Antibody Fv variants against sulfur reduction protein DsrE

The target is sulfur reduction protein DsrE from Gammaproteobacteria: MTISNTKKDILVFAISDHAEAMRVAAGLTIFGHRVSCIFVDRHIEENAETIENAELLELCEIEPLSILDDANMQQIDQVQFRAELDKSNHILTI

The starting Fv, numbered sequentially along each chain, is: VH: EVQLQESGPSLVKPSQTLSLTCSVTGDSASNLRLSWIRKFPGNKLEYMGYISEYGSSRYHPSLKSRISITRDTSKNQHYLQLSSVTTEDTATYYCANMIKDYWGEGTLVTVSA VL: DIVLTQSPATLSVTPGDSVSLSCRASQSVDNRLHWYQQKSHESPRLLIKYASSLESGIPSRFSGSGSGTDFTLSINSVETEDFGMYFCQQSQSLLKTFGGGTKLEIK

Structure prediction before any mutation:
Amino acid sequence: MTISNTKKDILVFAISDHAEAMRVAAGLTIFGHRVSCIFVDRHIEENAETIENAELLELCEIEPLSILDDANMQQIDQVQFRAELDKSNHILTI
Amino acid sequence: EVQLQESGPSLVKPSQTLSLTCSVTGDSASNLRLSWIRKFPGNKLEYMGYISEYGSSRYHPSLKSRISITRDTSKNQHYLQLSSVTTEDTATYYCANMIKDYWGEGTLVTVSA
Amino acid sequence: DIVLTQSPATLSVTPGDSVSLSCRASQSVDNRLHWYQQKSHESPRLLIKYASSLESGIPSRFSGSGSGTDFTLSINSVETEDFGMYFCQQSQSLLKTFGGGTKLEIK
């Protein structure tokens, strides 16, 4: 019961493939997990796929976060970054 | 840096539609994510909703049937429409990008017969 | 909706006093709780983000603490410029909510 239906706190780091990171974050939310998505290396790639997947994140109630300064994406500092790590059951790097 | 300015009528009659414009100017102003917030008499704040940088809108459930948040990207203007207003909609209305803490000056709208 | 309950509704103090303002969330918001100040005839201004991170340009007499459901904004040695409204705001959900506010006024 608990293993197959256990809700997890999952942190997705978007590093090399932003569109895939977003798609995976949305998919994990559909599976009933609580998901945070953090962009760590650069601003979101601007292409049709990332725009589409940003809409998926919004439908899944996921607000993307970034360590970078961006007027459209909530910036997190080291205190918040540590808090996201500490609450996570699982971390995915994509 | 970005500047936000609300504009629209200061007096609206009950049952009419309240229509406000937020003009966005300054560096990096295009496609800005924007929220609408109002402050009631008695100093209560209500988050009304937002429009994303991609043009999708989300609304507070209590307003969902009466609210519309839209934009014109060619003018860098955002619009709030609130239909079927009553005196309980009297408030100061703000547009804001809460990520960068950019706020307009606010505009008082009074709903009165 | 996540309801934020602020107390007290009003604090009357003399400049130099130290005060604490409370915000309680109806469900856990982790540390995604922020504090705003709004002075008369001004727009809201962010003071503290993520429960405890002081925003750039905000005096160090302001501090925040808490996590989960119980949060506190502290002002050490209130100055005359600090009088006004204080609101907590949560960002655990995409549709933000504000607390009812605490008015800080001169005694």

All structures and changes in binding described here come from computation, not from experiment.

The first variant carries heavy S56I and heavy I99A. In its parent, the starting Fv, heavy S56 hydrogen-bonds to target E58, and heavy I99 rests against target A71, N72 and M73. What the pair does to predicted binding is reduce it sharply. No reliable pose emerges, so neither replacement can be singled out, though alanine plausibly offers that target loop too little surface.

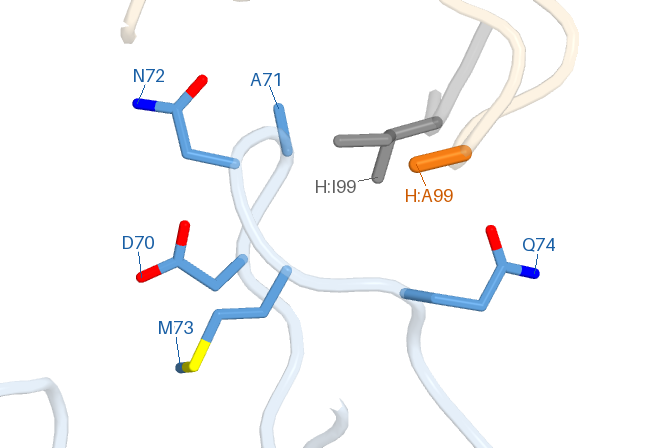
Heavy I99A beside target A71, N72 and M73, with the old side chain gray, the new one orange and target residues blue. Dashes in these pictures mark polar contacts in a single prediction; the text follows the consensus of the predictions, so the two can differ.

The next variant combines heavy I99Y, at the same target loop, with light L94T, where leucine lies against target E58, E61 and E63. The direction of predicted binding is upward. The tyrosine keeps the loop contacts, reaches target Q74 and hydrogen-bonds to target E63. The threonine stays against target E61 and E63, and light S93 gains a hydrogen bond to target E61. Polar side chains probably suit this acidic patch better than purely aliphatic ones. This variant becomes the parent.

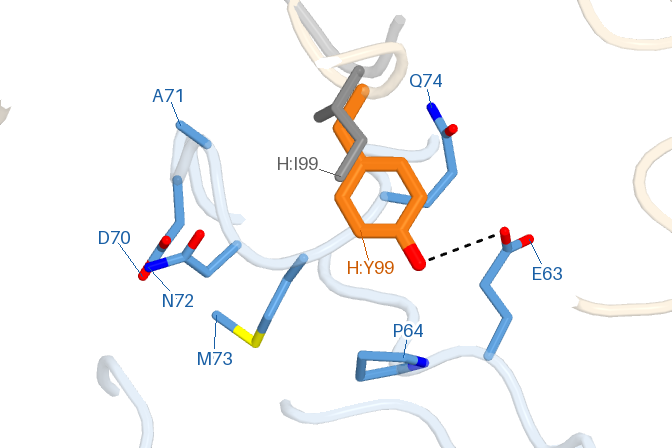
Heavy I99Y with target E63 and A71 through Q74.

Light D30I and light Y50L come together. The aspartate forms salt bridges with target R34 and K87, and the tyrosine covers target Q74, I76 and Q80. In this variant, modelled recognition of the target is far poorer than in the parent. The Fv cannot be placed with confidence. Losing an acid beside two basic residues is a possible cause.

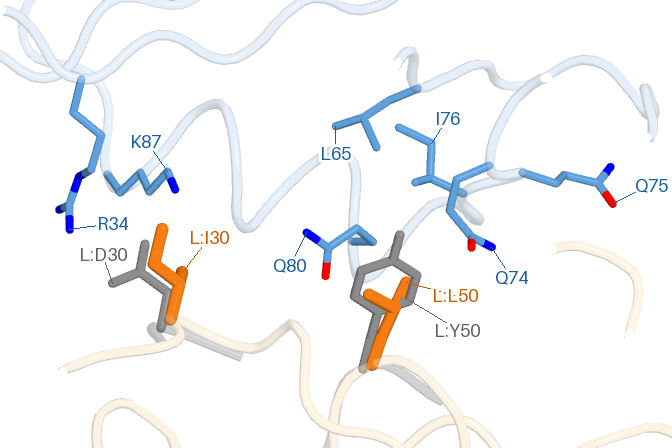
Light Y50L and D30I laid onto the parent's pose, near target R34, Q74, I76, Q80 and K87.

Light S93T replaces a serine that hydrogen-bonds to target E61. What it does to computed binding is essentially nothing. The threonine only grazes target E61 and E63, but new hydrogen bonds, from the light T94 backbone to target E61 and from light S53 to target Q80, may compensate. The parent stays.

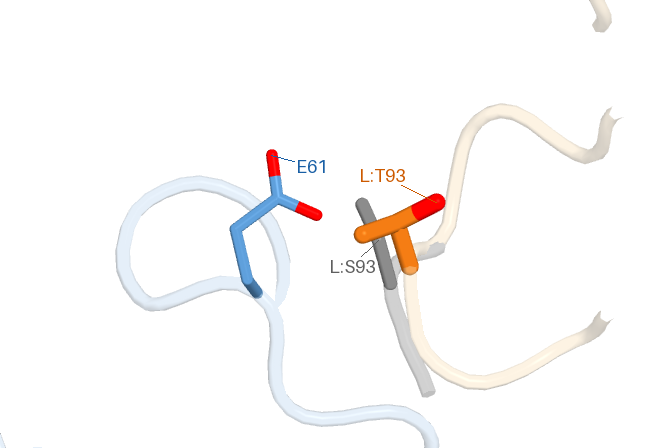
Light S93T next to target E61.

Another variant joins heavy R33K and E53Q with light Q92E and S93T. Heavy R33 pairs with target E58 and has a backbone hydrogen bond with target N72, while heavy E53 touches target N72 and sits near the like charge of target E58. Light Q92 brushes target R34 and E61, and light S93 bonds to the latter. Predicted binding moves upward. The lysine keeps the backbone bond and pairs with target E63, heavy Q53 still touches target N72, light E92 forms a salt bridge with target R34, and light T93 leans on target E61. Better charge matching is the likely reason, though no single replacement can take the credit. All four are carried forward.

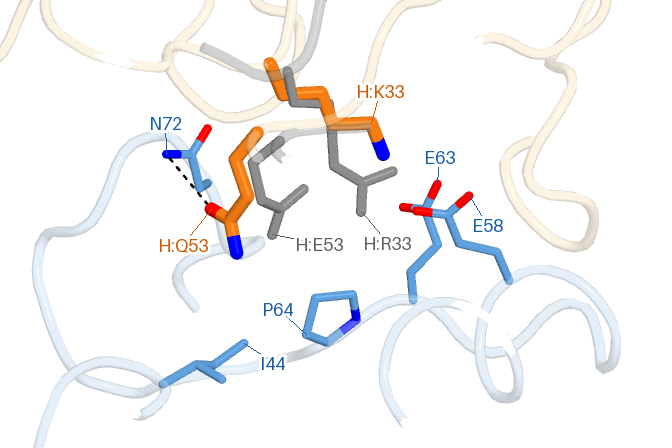
Heavy R33K and E53Q among target E58, E63 and N72.

Light Y50L is now made alone, removing the ring that covers target Q74, I76 and Q80. Recognition of the target is predicted to improve over the parent. Leucine retains target Q74 and Q80, light S53 gains a hydrogen bond to target Q80, and packing shifts elsewhere. A more compact hydrophobic side chain may let its neighbors settle. The replacement is kept, and light D30I becomes the likelier cause of the earlier loss, although the parent has since changed.

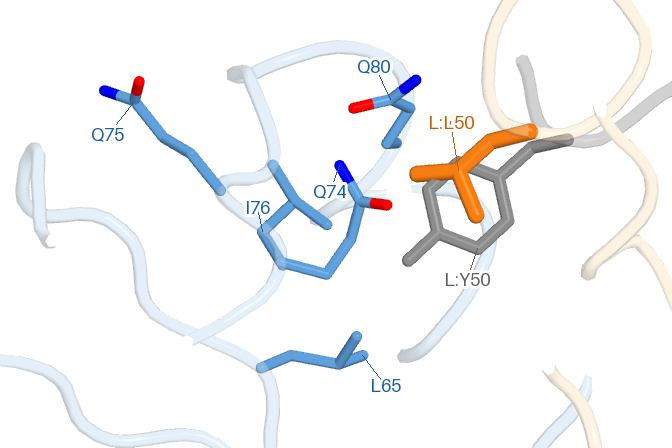
Light Y50L facing target Q74, I76 and Q80.

Heavy L32R and R58E are combined with light L50K and T94W. Heavy L32 skims target A71 and N72, and heavy R58 pairs with target E61 and bonds to the target E58 backbone. Light L50 touches target Q74 and Q80, while light T94 nestles among target E58, E61 and E63, hydrogen-bonding to target E61. The expected effect on binding is a large reduction. There is no dependable pose to inspect, but heavy E58 could repel target E61, and tryptophan could crowd the acidic patch.

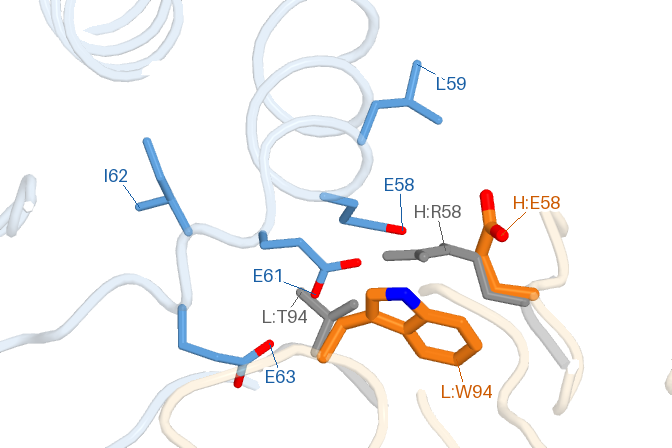
Light T94W and heavy R58E laid onto the parent's pose, near target E58, E61 and E63.

The following variant has heavy R58H, N97K and Y99R with light L50N. Heavy R58 engages target E58 and E61, heavy N97 bonds to the target A71 backbone, heavy Y99 spans target E63 and A71 through Q74, and light L50 meets target Q74 and Q80. Computed binding heads steeply downward. With no trustworthy pose, contacts cannot explain the drop, but added positive charge in heavy CDR-H3 apparently does not make up for what is removed.

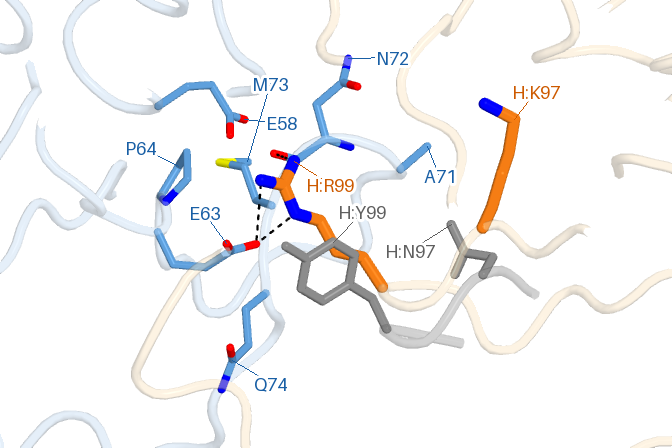
Heavy Y99R and N97K with target E63 and A71 through Q74.

Heavy K33R, Y50V and Y99F accompany light N31G. Heavy K33 contacts target E63 and N72, heavy Y50 both touches and hydrogen-bonds to target E58, heavy Y99 bonds to target E63, and light N31 hardly reaches target K87 and E84. Predicted recognition is far poorer than in the parent. The arginine pairs with target E58 and E63, the valine has no steady contact, the phenylalanine packs without the hydrogen bond, and the glycine grazes target Q80. Heavy N31 and R58 also lose hydrogen bonds. The missing ring at heavy 50 or hydroxyl at heavy 99 may be responsible.

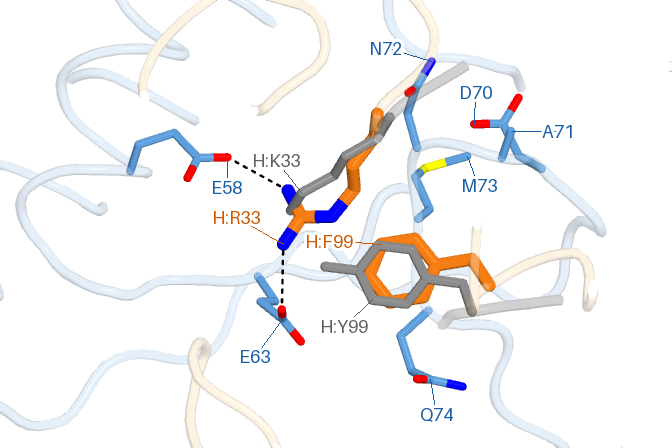
Heavy Y99F and K33R near target E58, E63 and N72.

Heavy Y50F removes only the hydroxyl that bonds to target E58. This does next to nothing to modelled binding, and the parent is retained. The ring still lies against target E58, suggesting that the hydrogen bond is dispensable.

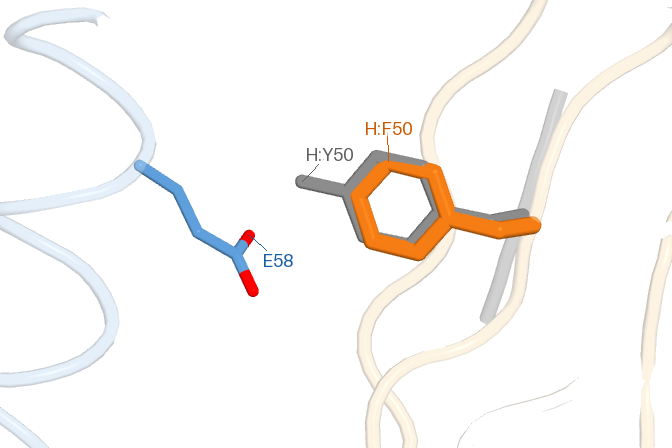
Heavy Y50F beside target E58.

Heavy K33R and Y99I with light L50Y and T94L restore four starting residues. In the parent, both heavy residues engage target E63 and N72, light L50 touches target Q74 and Q80, and light T94 bonds to target E61. The predicted direction for binding is sharply downward. The arginine keeps the lysine's contacts, but isoleucine and leucine lose the side-chain hydrogen bonds to target E63 and E61. Light Y50 trades target Q74 for I76, and heavy Y50 leaves target E58. Fewer polar contacts with the acidic patch probably contribute.

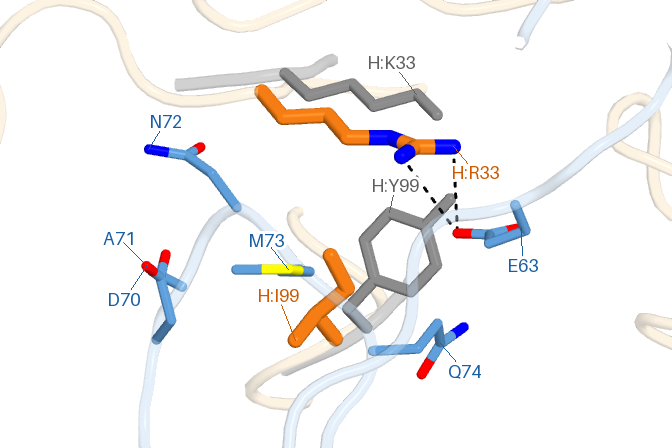
Heavy Y99I and K33R with target E63 and A71 through Q74.

Heavy Y54F and Y99V are paired with light N31S and L50Y. Heavy Y54 lies on target E46, I51 and A54, heavy Y99 links target E63 to the A71 loop, light N31 brushes target E84 and K87, and light L50 meets target Q74 and Q80. Computed recognition is poorer than in the parent. The phenylalanine keeps its contacts and adds target I44, whereas the valine loses target E63 and N72. The serine has no steady contact, and light Y50 again exchanges target Q74 for I76. Heavy 99 and light 50 are the likelier sources of the loss.

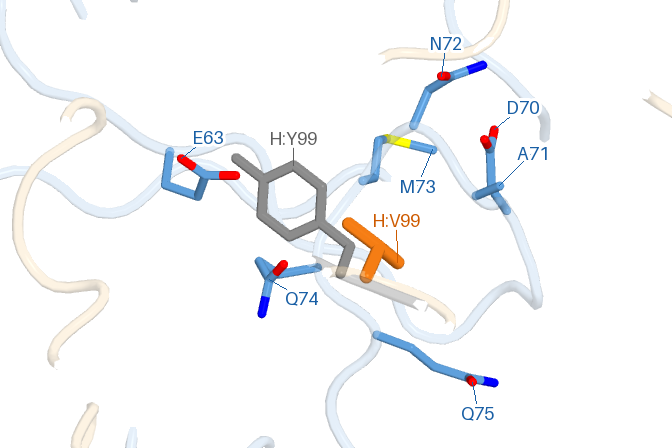
Heavy Y99V near target E63 and A71 through Q74.

Heavy S56R replaces a serine that scarcely reaches target E55 and E58. Its effect on predicted binding is negligible, and it is not kept. The arginine does form a salt bridge with target E55, but the cost of ordering and desolvating a long charged side chain may cancel the benefit.

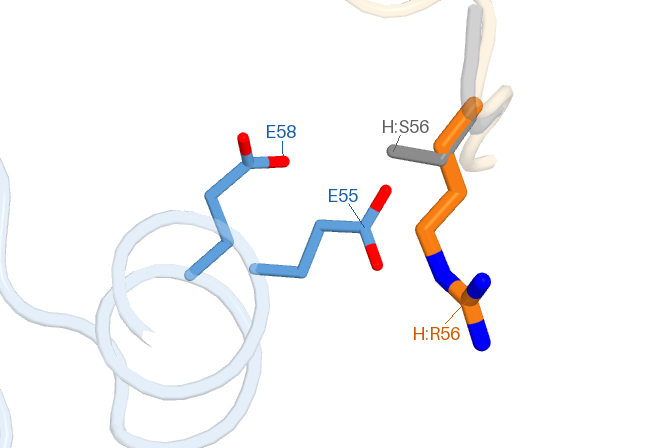
Heavy S56R with target E55 and E58.

Heavy S56T and Y99V come with light L50P and S91T. Heavy S56 skims target E55 and E58, and light S91 skims target E63. Heavy Y99 holds target E63 and A71 through Q74, and light L50 touches target Q74 and Q80. Expected binding falls steeply. Heavy T56 bonds to target E55 and light T91 remains marginal, but valine and proline both lose target Q74, and the heavy 99 bond to target E63 disappears. Proline may also distort its loop, since light S53 no longer bonds to target Q80.

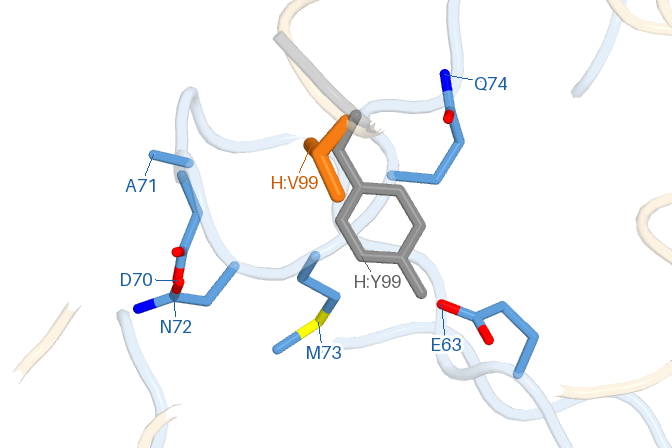
Heavy Y99V alongside target E63 and D70 through Q74.

Heavy K33R alone replaces the lysine that pairs with target E63 and touches target N72. Modelled recognition is about equal to that of the parent, which stays. The arginine pairs with target E58 instead and keeps the backbone bond with target N72. Either base seems to serve, so the earlier losses involving heavy K33R probably arise from the accompanying replacements.

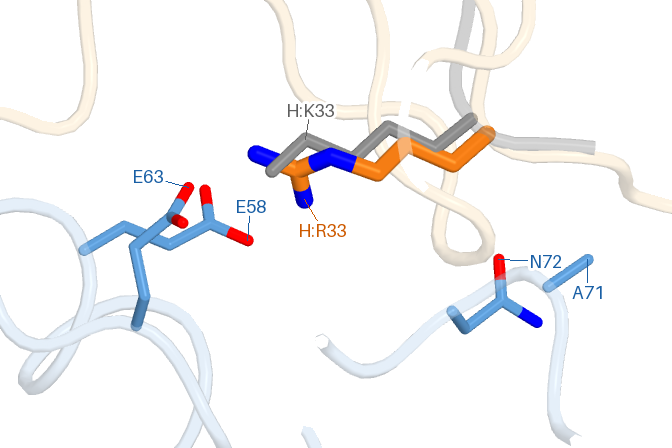
Heavy K33R among target E58, E63 and N72.

Light R32Y, L50M, S91N and T94S are made together. The arginine pairs with target E84 and bonds to target S36, despite the nearby like charges of target R34 and K87. The leucine touches target Q74 and Q80, the serine grazes target E63, and the threonine sits among target E58, E61 and E63. What this variant does to predicted binding is reduce it. The tyrosine turns to target E63 and L65, the methionine adds target I76, and the asparagine bonds to target E63 and Q74. Light S94 keeps the bonds to target E61 but loses the packing, and heavy K33 loses its salt bridge. The lost ion pairs and packing may outweigh the new contacts.

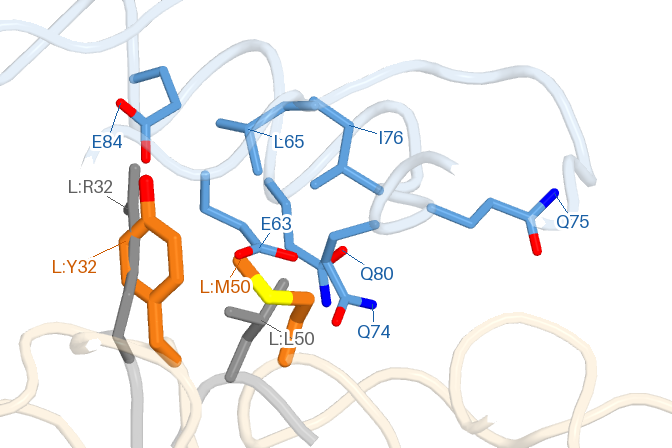
Light R32Y and L50M near target E63, L65, Q74, Q80 and E84.

The best design carries heavy R33K, E53Q and I99Y with light Y50L, Q92E, S93T and L94T. It has a confidently modelled interface and is predicted to bind far better than the starting Fv.

Its sequence is: VH: EVQLQESGPSLVKPSQTLSLTCSVTGDSASNLKLSWIRKFPGNKLEYMGYISQYGSSRYHPSLKSRISITRDTSKNQHYLQLSSVTTEDTATYYCANMYKDYWGEGTLVTVSA VL: DIVLTQSPATLSVTPGDSVSLSCRASQSVDNRLHWYQQKSHESPRLLIKLASSLESGIPSRFSGSGSGTDFTLSINSVETEDFGMYFCQQSETTLKTFGGGTKLEIK

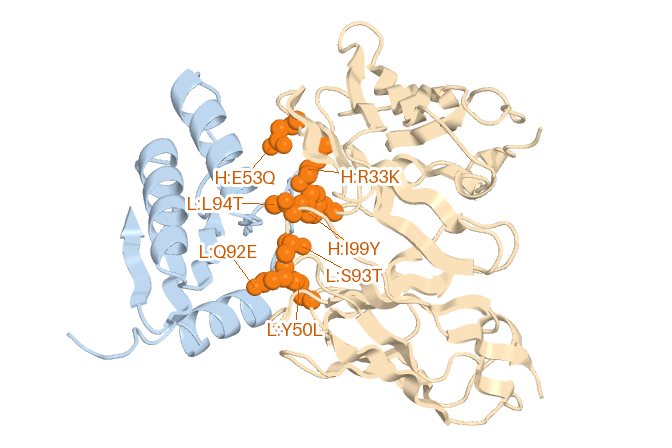
The final complex, with the target pale blue, the Fv pale orange and side chains that differ from the start as orange spheres.

The predictions favor a binder that matches this target's charges patch by patch. Target E58, E61 and E63 are met by lysine or arginine at heavy 33, arginine at heavy 58, lysine at light 96 and a small, hydrogen-bonding threonine at light 94, with a neutral residue nearby at heavy 53. Target R34 and K87 are met by acids at light 30 and 92, and target E84 by light R32. Many of these preferences are inferred from contacts and combined replacements.

For packing, the predictions favor tyrosine at heavy 99, which covers target A71 through Q74 while bonding to target E63, and leucine at light 50, the only replacement shown to help on its own. Tyrosine and phenylalanine serve about equally at heavy 50, and an extra salt bridge from heavy 56 brings no clear gain. The predictions argue against shrinking heavy 99, removing the charges at heavy 58 or light 30 and 32, and putting a bulky hydrophobic residue at light 94.